The target is a MipA/OmpV family protein from Ignatzschineriaceae.

Target sequence: MKLSSKLILALGFSGLTTIAQADSLSLGLIGEIDQSPYIGVDHDNNVKPYINYESPYLYIDGLEAGFYLHQSAMQQLTLGVLYDETGFKPKHSDNWQMKQLDRRKYSAMATLDYTVITSFGAFGATLNHDILGRSKGTTFAVNYSVAQTFDKLTVMPSIGLTWQDRRYNNYYYGITEAESKRSGLAQYKSKQGINPYIELNLSYQATPKWQIMGTARYDHLNKQIRRSPMVNRNNLYSLQLGFAYQF

Starting nanobody, numbered sequentially along the chain: EVQLVESGGGLVQAGGSLRLFCAASGFIFSAAYFAWLRQAPGKRREWVAMIYPGGSTDYADSVKDRFTISRDNAKNTVSLQMNSLKPEDTAIYFCAAKFFDFRRPGLGRLHWGQGTQVTVSS

Predicted structure:
């Protein structure tokens, strides 16, 4: 949140008037509810500022910013940086063993995204790699989306698969020998795994300037995550609801 | 390739009428939002009218009841009927489109045509 706020302020001052004449800029708020997979950690509720900036060459969208390497109506290739808010704070768990574990930090991921739009819907592929030295892991996702428009309302259901490598899973869901001795939780070394998911996105253009947007997502955690002594859930859900003004 | 090509601009006397056309290609027309925007000399670009995929419309207060936006999904065209024109309507008029961005939930950026000049003489 604070990093996103500093980025928004800097970009907003340096080019807002010129960008508003040629490009698109939207500012708003997003409320979200995210279920934690970790034992003793409650739902994460948050309200945060939202920024979307689009030009032919670069974009900012929430916690992601990057460049359009190729952009057409039917294909899009981007390279950017995504702030990954996956993490664990021991002091936020009400479980005494979990409190003894080390923090799993949020990270920044280099992200490469490719999307193809066909008459049957859109196919996407996303490759992420940790660039802050947290997990040093890699994730890869593929998805299929369709969209249906009901005048001012657009509904986009999606299905997909997220592959997470061993390094990513070990950092977030593994337990080291030192942690095991300290906490009494069993040592755990995770392997790679695949999480299937479903997602529903809604967009409502209430007026030419005001947009309402929503997201509901449901992930099925792979066996390597579910077998971690840190994890007590098979599935995760996430809900977001926001609004934005287009300048 | 996304293309929006405006036509129908010209010189007209105050009180007259003019109809602008926008030919669109390179995206799914029936699912797109379309707008007309205008830019007078020395002024910022302003939206004039919007038409949604289902046919609902919104208008700027300055043109309400004088301008009518419409879409023809069979011909992939958007039009703007401008009646009771005033000298202050003089501007370059742009056709713009938005379509849903599958990569990021929410509306994508506006795509613009090159514009057509409308001049209203007093």
């Amino acid at each position: 949140m604070k990093l996103s706020s500093k980025l928004i302020l800097a970009l907003g001052f340096s080019g807002l008037t010129t960008i508003a004449q040629a490009d698109s800029l939207s500012l708003g708020l997003i409320g979200e509810i995210d279920q934690s997979p970790y034992i003793g950690v409650d739902h994460d509720n948050n309200v945060k500022p939202y920024i979307n900036y689009e030009s032919p060459y670069l974009y900012i969208d929430g916690l992601e910013a990057g460049f359009y390497l190729h952009q057409s109506a039917m294909q899009q290739l981007t390279l950017g940086v995504l702030y990954d808010e996956t993490g664990f704070k021991p002091k936020h768990s009400d479980n005494w063993q979990m409190k003894q574990l080390d923090r799993r930090k949020y990270s920044a991921m280099a992200t490469l995204d490719y999307t193809v739009i066909t008459s049957f819907g859109a196919f996407g592929a996303t490759l992420n790699h940790d660039i802050l030295g947290r997990s040093k892991g890699t994730t890869f996702a593929v998805n299929y989306s369709v969209a249906q428009t009901f005048d001012k309302l657009t509904v986009m259901p999606s299905i997909g698969l997220t592959w997470q490598d061993r390094r990513y899973n070990n950092y977030y869901y593994g337990i080291t020998e030192a942690e095991s001795k300290r906490s009494g939780l069993a040592q755990y070394k995770s392997k790679q795994g695949i999480n299937p998911y479903i997602e529903l996105n809604l967009s409502y253009q209430a007026t030419p300037k005001w947009q309402i947007m929503g997201t509901a997502r449901y992930d099925h955690l792979n066996k390597q995550i579910r077998r971690s002594p840190m994890v007590n859930r098979n599935n995760l859900y996430s809900l977001q609801l926001g609004f934005a003004y287009q300048f | 390739e996304v293309q929006l090509v405006e036509s129908g601009g010209g010189l007209v006397q105050a009180g007259g009428s003019l109809r602008l056309f926008c030919a669109a290609s390179g995206f799914i027309f029936s699912a797109a939002y379309f707008a007309w925007l205008r830019q007078a000399p020395g002024k910022r670009r302003e939206w004039v009218a919007m038409i949604y995929p289902g046919g609902s419309t919104d208008y700027a207060d300055s043109v309400k009841d004088r301008f009518t936006i419409s879409r023809d999904n069979a011909k992939n065209t958007v039009s703007l009927q401008m009646n009771s024109l005033k000298p202050e309507d003089t501007a370059i008029y742009f056709c713009a489109a938005k379509f849903f961005d599958f990569r990021r939930p929410g509306l994508g950026r506006l795509h613009w045509g090159q514009g057509t000049q409308v001049t209203v003489s007093s």

All structures and binding effects here are computed predictions, and experiments might show something different.

The first variant is F100V, in the binder's CDR3 loop, where the phenylalanine rests against target residues A147, T154 and M156. Relative to the starting design, F100V is predicted to bind better, and it becomes the baseline. The valine keeps only the contact with A147. A compact side chain may sit more comfortably against these strands, though the contacts alone don't explain the gain.

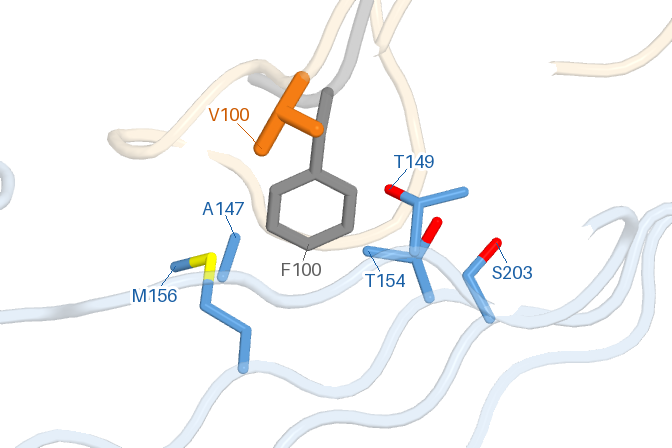
F100V near target A147, T154 and M156, with the old side chain in gray, the new one in orange and target residues in blue. Throughout, dashed lines are the polar contacts of just the one model drawn; the text goes by what most predictions agree on, which may be fewer bonds.

Next comes Y33F+F102W+P105Y. In CDR1, Y33 hydrogen-bonds to the target's T154 and K152 backbone and touches Q205. In CDR3, F102 covers a largely nonpolar target patch of I117, A122, S145, V146, A147 and M156, while P105 meets M156 and N201. This binder is expected to bind about as strongly as the baseline, which stays. F33 loses its hydrogen bonds, W102 covers the same patch plus target T115, and Y105 reaches target Y50, M213 and Q240. The larger rings seem to be accommodated, although gains and losses could be cancelling.

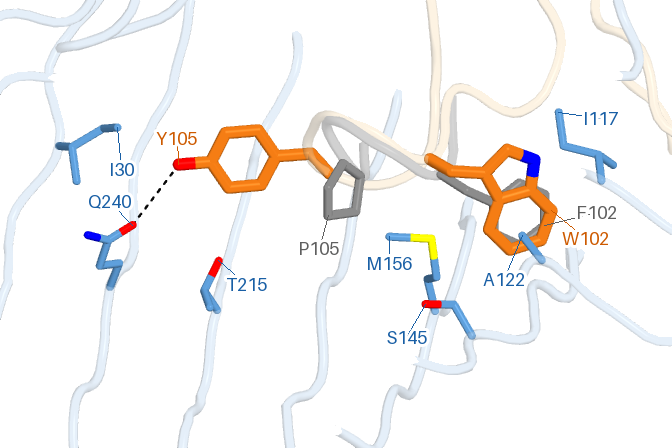
F102W+P105Y, with target residues including I117, A122, M156 and Q240.

Y33E+G54R replaces the same tyrosine along with a CDR2 glycine whose backbone hydrogen-bonds to target D151. Introducing the pair decreases predicted affinity, so it is dropped. E33 only grazes the target. R54 keeps the backbone bond to D151, but its neighbors G55 and S56 lose theirs. This turn may need glycine's flexibility, or the glutamate may be unwelcome near the acidic D151.

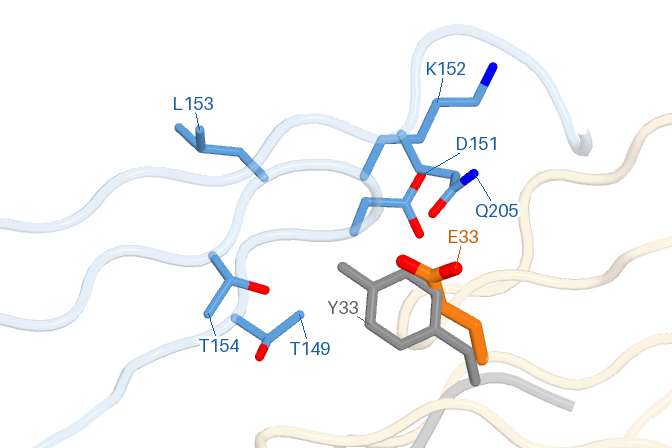
Y33E beside target D151, K152, T154 and Q205.

Y33D+V100F+R103S changes Y33 again, restores phenylalanine where V100 touches target A147, and removes a CDR3 arginine that forms salt bridges with target E64 and D113. Computed affinity turns out about unchanged, and the baseline stands. D33 just brushes target Q205, and S103 hydrogen-bonds to target Q76. Elsewhere, binder K98 gains a hydrogen bond to target Q211, and binder L107 picks up contacts. These may offset the losses, but neither Y33 nor R103 appears indispensable.

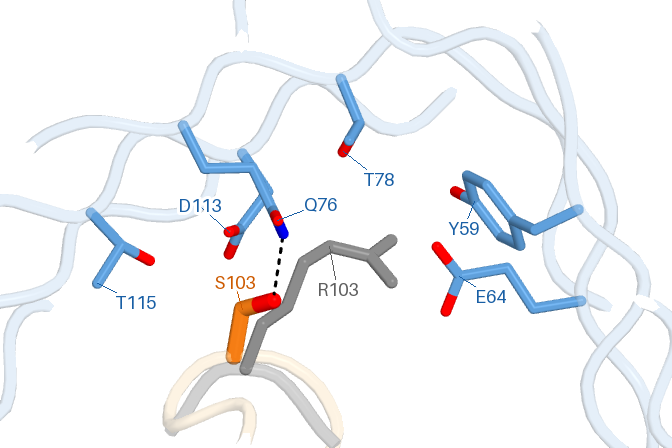
R103S among target E64, Q76, T78 and D113.

In I28K+S56H, the CDR1 isoleucine has no lasting contact with the target, whereas the CDR2 serine hydrogen-bonds to target D151 through both backbone and side chain. Relative to the baseline, the variant is predicted to bind about the same, and it is not kept. K28 finds no steady partner either. H56 leans on D151 without the serine's bonds, and binder Y33 and P53 also come into contact with that aspartate, perhaps making up the difference.

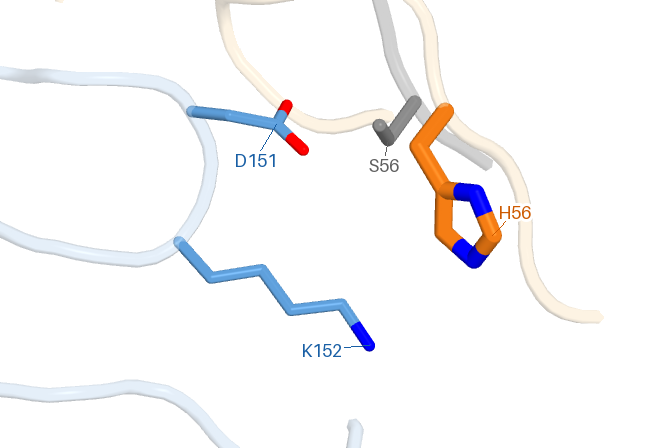
S56H next to target D151 and K152.

P53L+G54A+R103N alters a CDR2 proline lying against target T149, the glycine bonded to target D151, and the arginine paired with target E64 and D113. This binder is modelled to bind far more weakly than the baseline and is set aside. L53 and A54 preserve the old contacts, while N103 trades the salt bridges for a hydrogen bond to target T115. Losing those bridges was tolerated in the variant with R103S, so strain in the CDR2 turn may contribute, though no single change can be blamed.

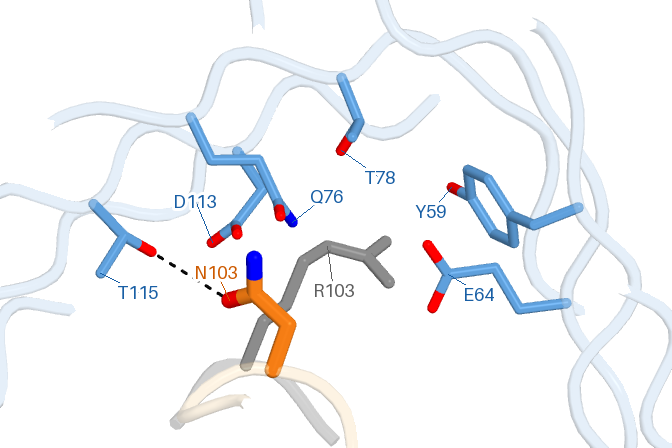
R103N with target E64, D113 and T115.

I28D+P53V+F99L spans all three CDRs. I28 has no steady partner, P53 touches target T149, and F99 touches target A73. Introducing these changes increases predicted affinity, and all three enter the baseline. V53 still meets T149 and adds a backbone-to-backbone hydrogen bond with target D151, while neither D28 nor L99 holds a contact. The added bond is a plausible contributor, but the other two changes could matter indirectly, for example through loop shape.

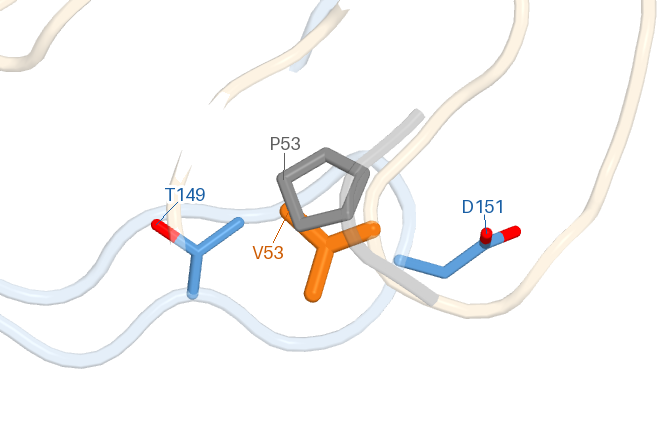
P53V alongside target T149 and D151.

S56K, on its own, replaces the serine that hydrogen-bonds to target D151. Predicted affinity comes out essentially unchanged, so the serine stays. The lysine forms a salt bridge with D151, but the serine's bonds disappear, as does the backbone bond from binder G55. An exposed charge pair seems to be worth about as much as the hydrogen bonds it displaces.

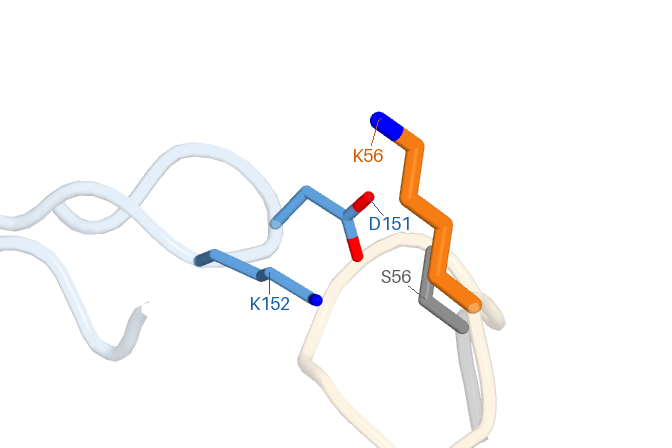
S56K beside target D151 and K152.

G55H+D58F+F102L changes two CDR2 residues and one in CDR3. G55 bonds to target D151 through its backbone, D58 forms a salt bridge with target K152, and F102 covers the nonpolar patch. Relative to the baseline, this variant is expected to bind far worse, and it is discarded. H55 retains the backbone bond, while F58 gives up the salt bridge and lies against target T207 and P208. L102 loses most of the patch, touching only target I8 and I117. Both the uncovered patch and the missing charge pair are likely costs.

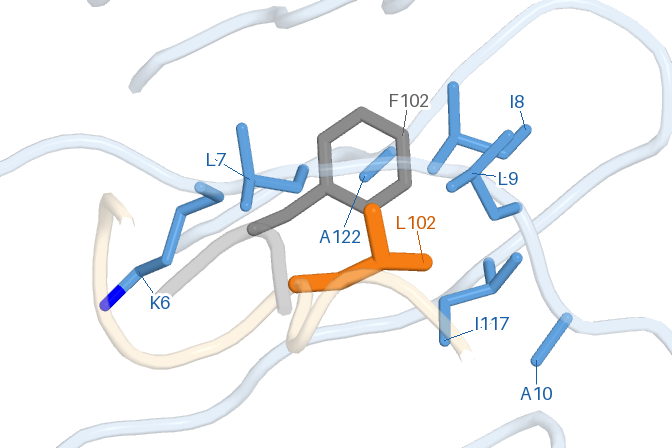
F102L with target I8, I117 and A122.

L107Y changes a CDR3 leucine that sits against target Y50, N52, Q211 and M213. This binder is computed to bind about as strongly as the baseline, and the change is not carried forward. The tyrosine has a different partner altogether, touching and hydrogen-bonding to target T149. It appears to exchange one set of interactions for another of similar value.

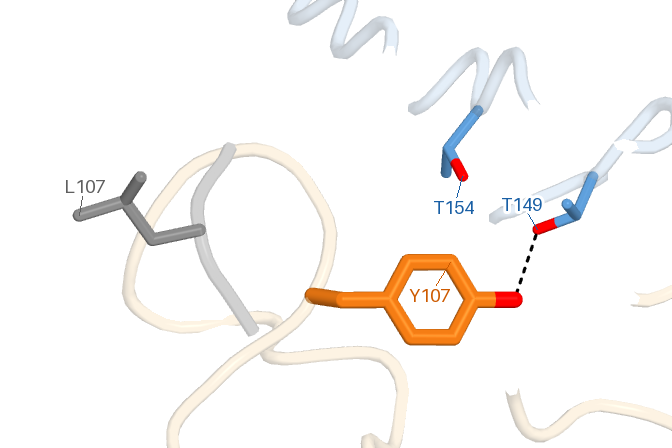
L107Y near target T149 and T154, with the old binder superimposed on the new pose.

V53P+L107S replaces that same leucine and returns proline to position 53, where valine touches target T149 and bonds to the D151 backbone. Introducing the pair raises predicted affinity, making this the new baseline. P53 keeps the T149 contact but, having no backbone NH, loses the bond. S107 hydrogen-bonds to target E54, and the neighboring G108 gains a backbone bond to target N52. A small polar residue may let CDR3 settle against this polar stretch of strand, although the serine is not tested alone.

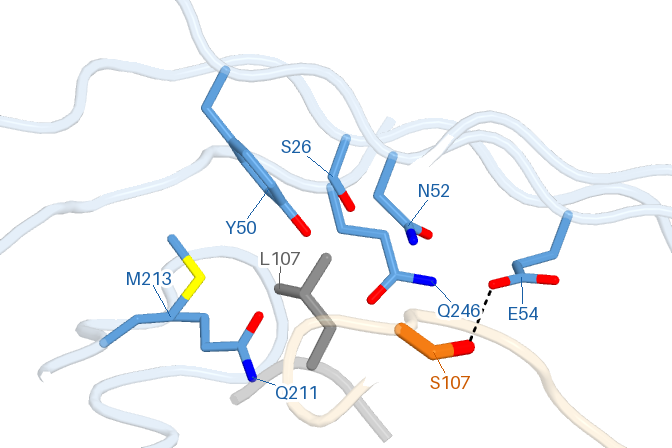
L107S among target Y50, N52, E54, Q211 and M213.

The next variant is Y33F+P105S+L110I. In the current baseline, Y33 touches target Q205, P105 touches target N201, and L110 in CDR3 skims target Q21 and A22. Modelled affinity turns out lower, so the baseline holds. F33 still meets Q205, I110 lightly brushes target S24, and S105 has no stable contact. Binder S107 also loses its hold on target E54. Replacing proline with a small, flexible residue may loosen CDR3, though the other changes could share the cost.

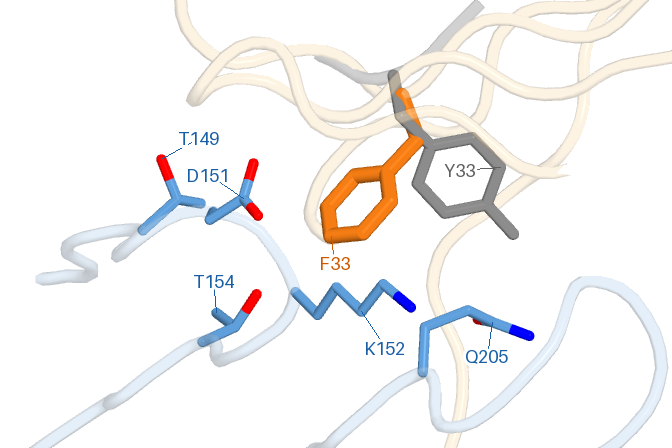
Y33F near target K152, T154 and Q205.

A31Y+F102R+R104Q involves a CDR1 alanine at the edge of target T149, the phenylalanine on the nonpolar patch, and a CDR3 arginine that pairs with target E64 and hydrogen-bonds to Y59 and T78. Relative to the baseline, it is predicted to bind far worse and is rejected. The binder shifts on the target. R102 leaves the patch for a salt bridge with target D113, while binder R103 swaps its usual acidic partners for target E54. Q104 touches only target M213, and Y31 remains peripheral. The new charge pairs probably cannot replace the aromatic cover and the original arginine network.

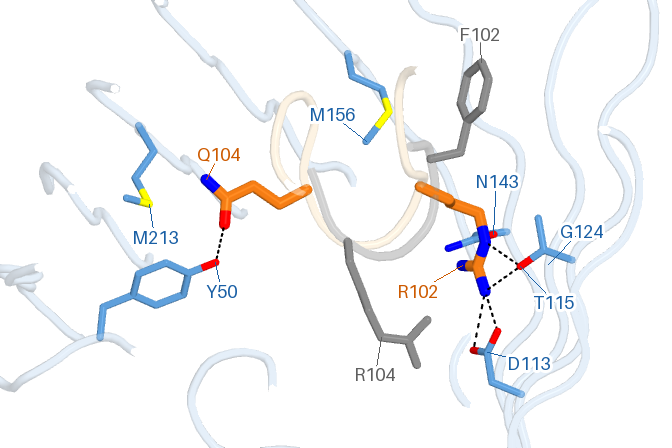
F102R+R104Q with target D113, T115, N143 and M213.

F102L+R103D+R109K lies entirely in CDR3. F102 covers its patch, R103 bridges target E64 and D113, and R109 contacts target Q21, E54 and Q71. This binder is expected to bind more weakly than the baseline and is not adopted. L102 reaches only target S145 and M156. D103 hydrogen-bonds to target Q76 and T115 but puts a negative charge near D113, while K109 keeps the E54 and Q71 contacts. Reduced coverage and charge repulsion are the likely penalties.

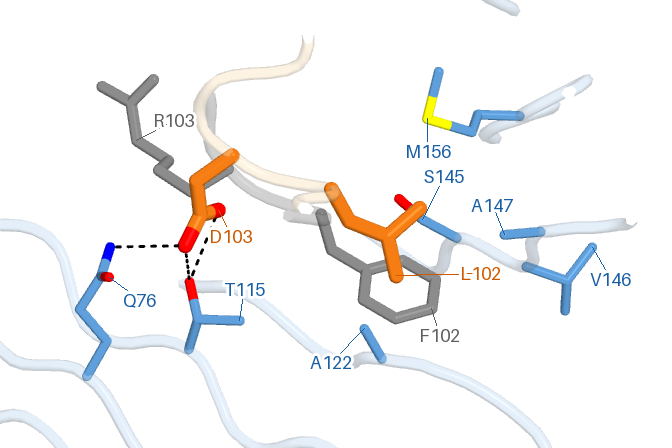
F102L+R103D with target Q76, T115, S145 and M156.

The best design overall is the baseline reached with V53P+L107S. It differs from the start by I28D+F99L+F100V+L107S and is predicted to bind far better, with a confidently modelled interface.

Final sequence: EVQLVESGGGLVQAGGSLRLFCAASGFDFSAAYFAWLRQAPGKRREWVAMIYPGGSTDYADSVKDRFTISRDNAKNTVSLQMNSLKPEDTAIYFCAAKLVDFRRPGSGRLHWGQGTQVTVSS

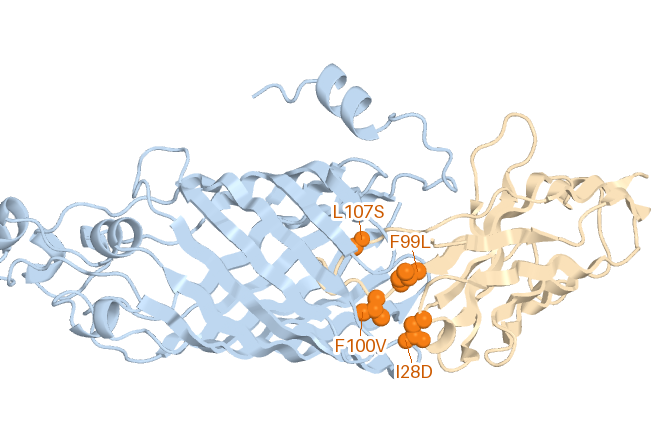
The whole final complex, with the target in pale blue, the binder in pale orange and the side chains that differ from the start as orange spheres.

Against this target, the predictions favor a CDR3 that matches both the nonpolar and the acidic parts of the strands. Binder position 102 does best with a large aromatic side chain over the target patch around I117, A147 and M156. The variant with tryptophan holds level, while all those with leucine or arginine fall behind, always alongside other changes. Arginines at binder 103 and 104 suit the target's E64, D113 and Y59, although the loss of R103 can be absorbed. Smaller residues are favored nearby: valine at 100 and, less certainly, serine at 107 facing target E54, with proline retained at 105.

In CDR2, the predictions favor a compact turn at 53 to 56 that offers backbone hydrogen bonds to target D151, with glycine at 54 and an aspartate at 58 to meet target K152. Binder W47, M50 and Y52 add contacts around target P208 and Q205, but are never varied. Binder positions 28 and 56 look tolerant, as does 33 in some combinations. The changes to avoid are shrinking or charging the aromatic at 102, adding a side chain at 54, and placing an acid at 103 next to the target's D113.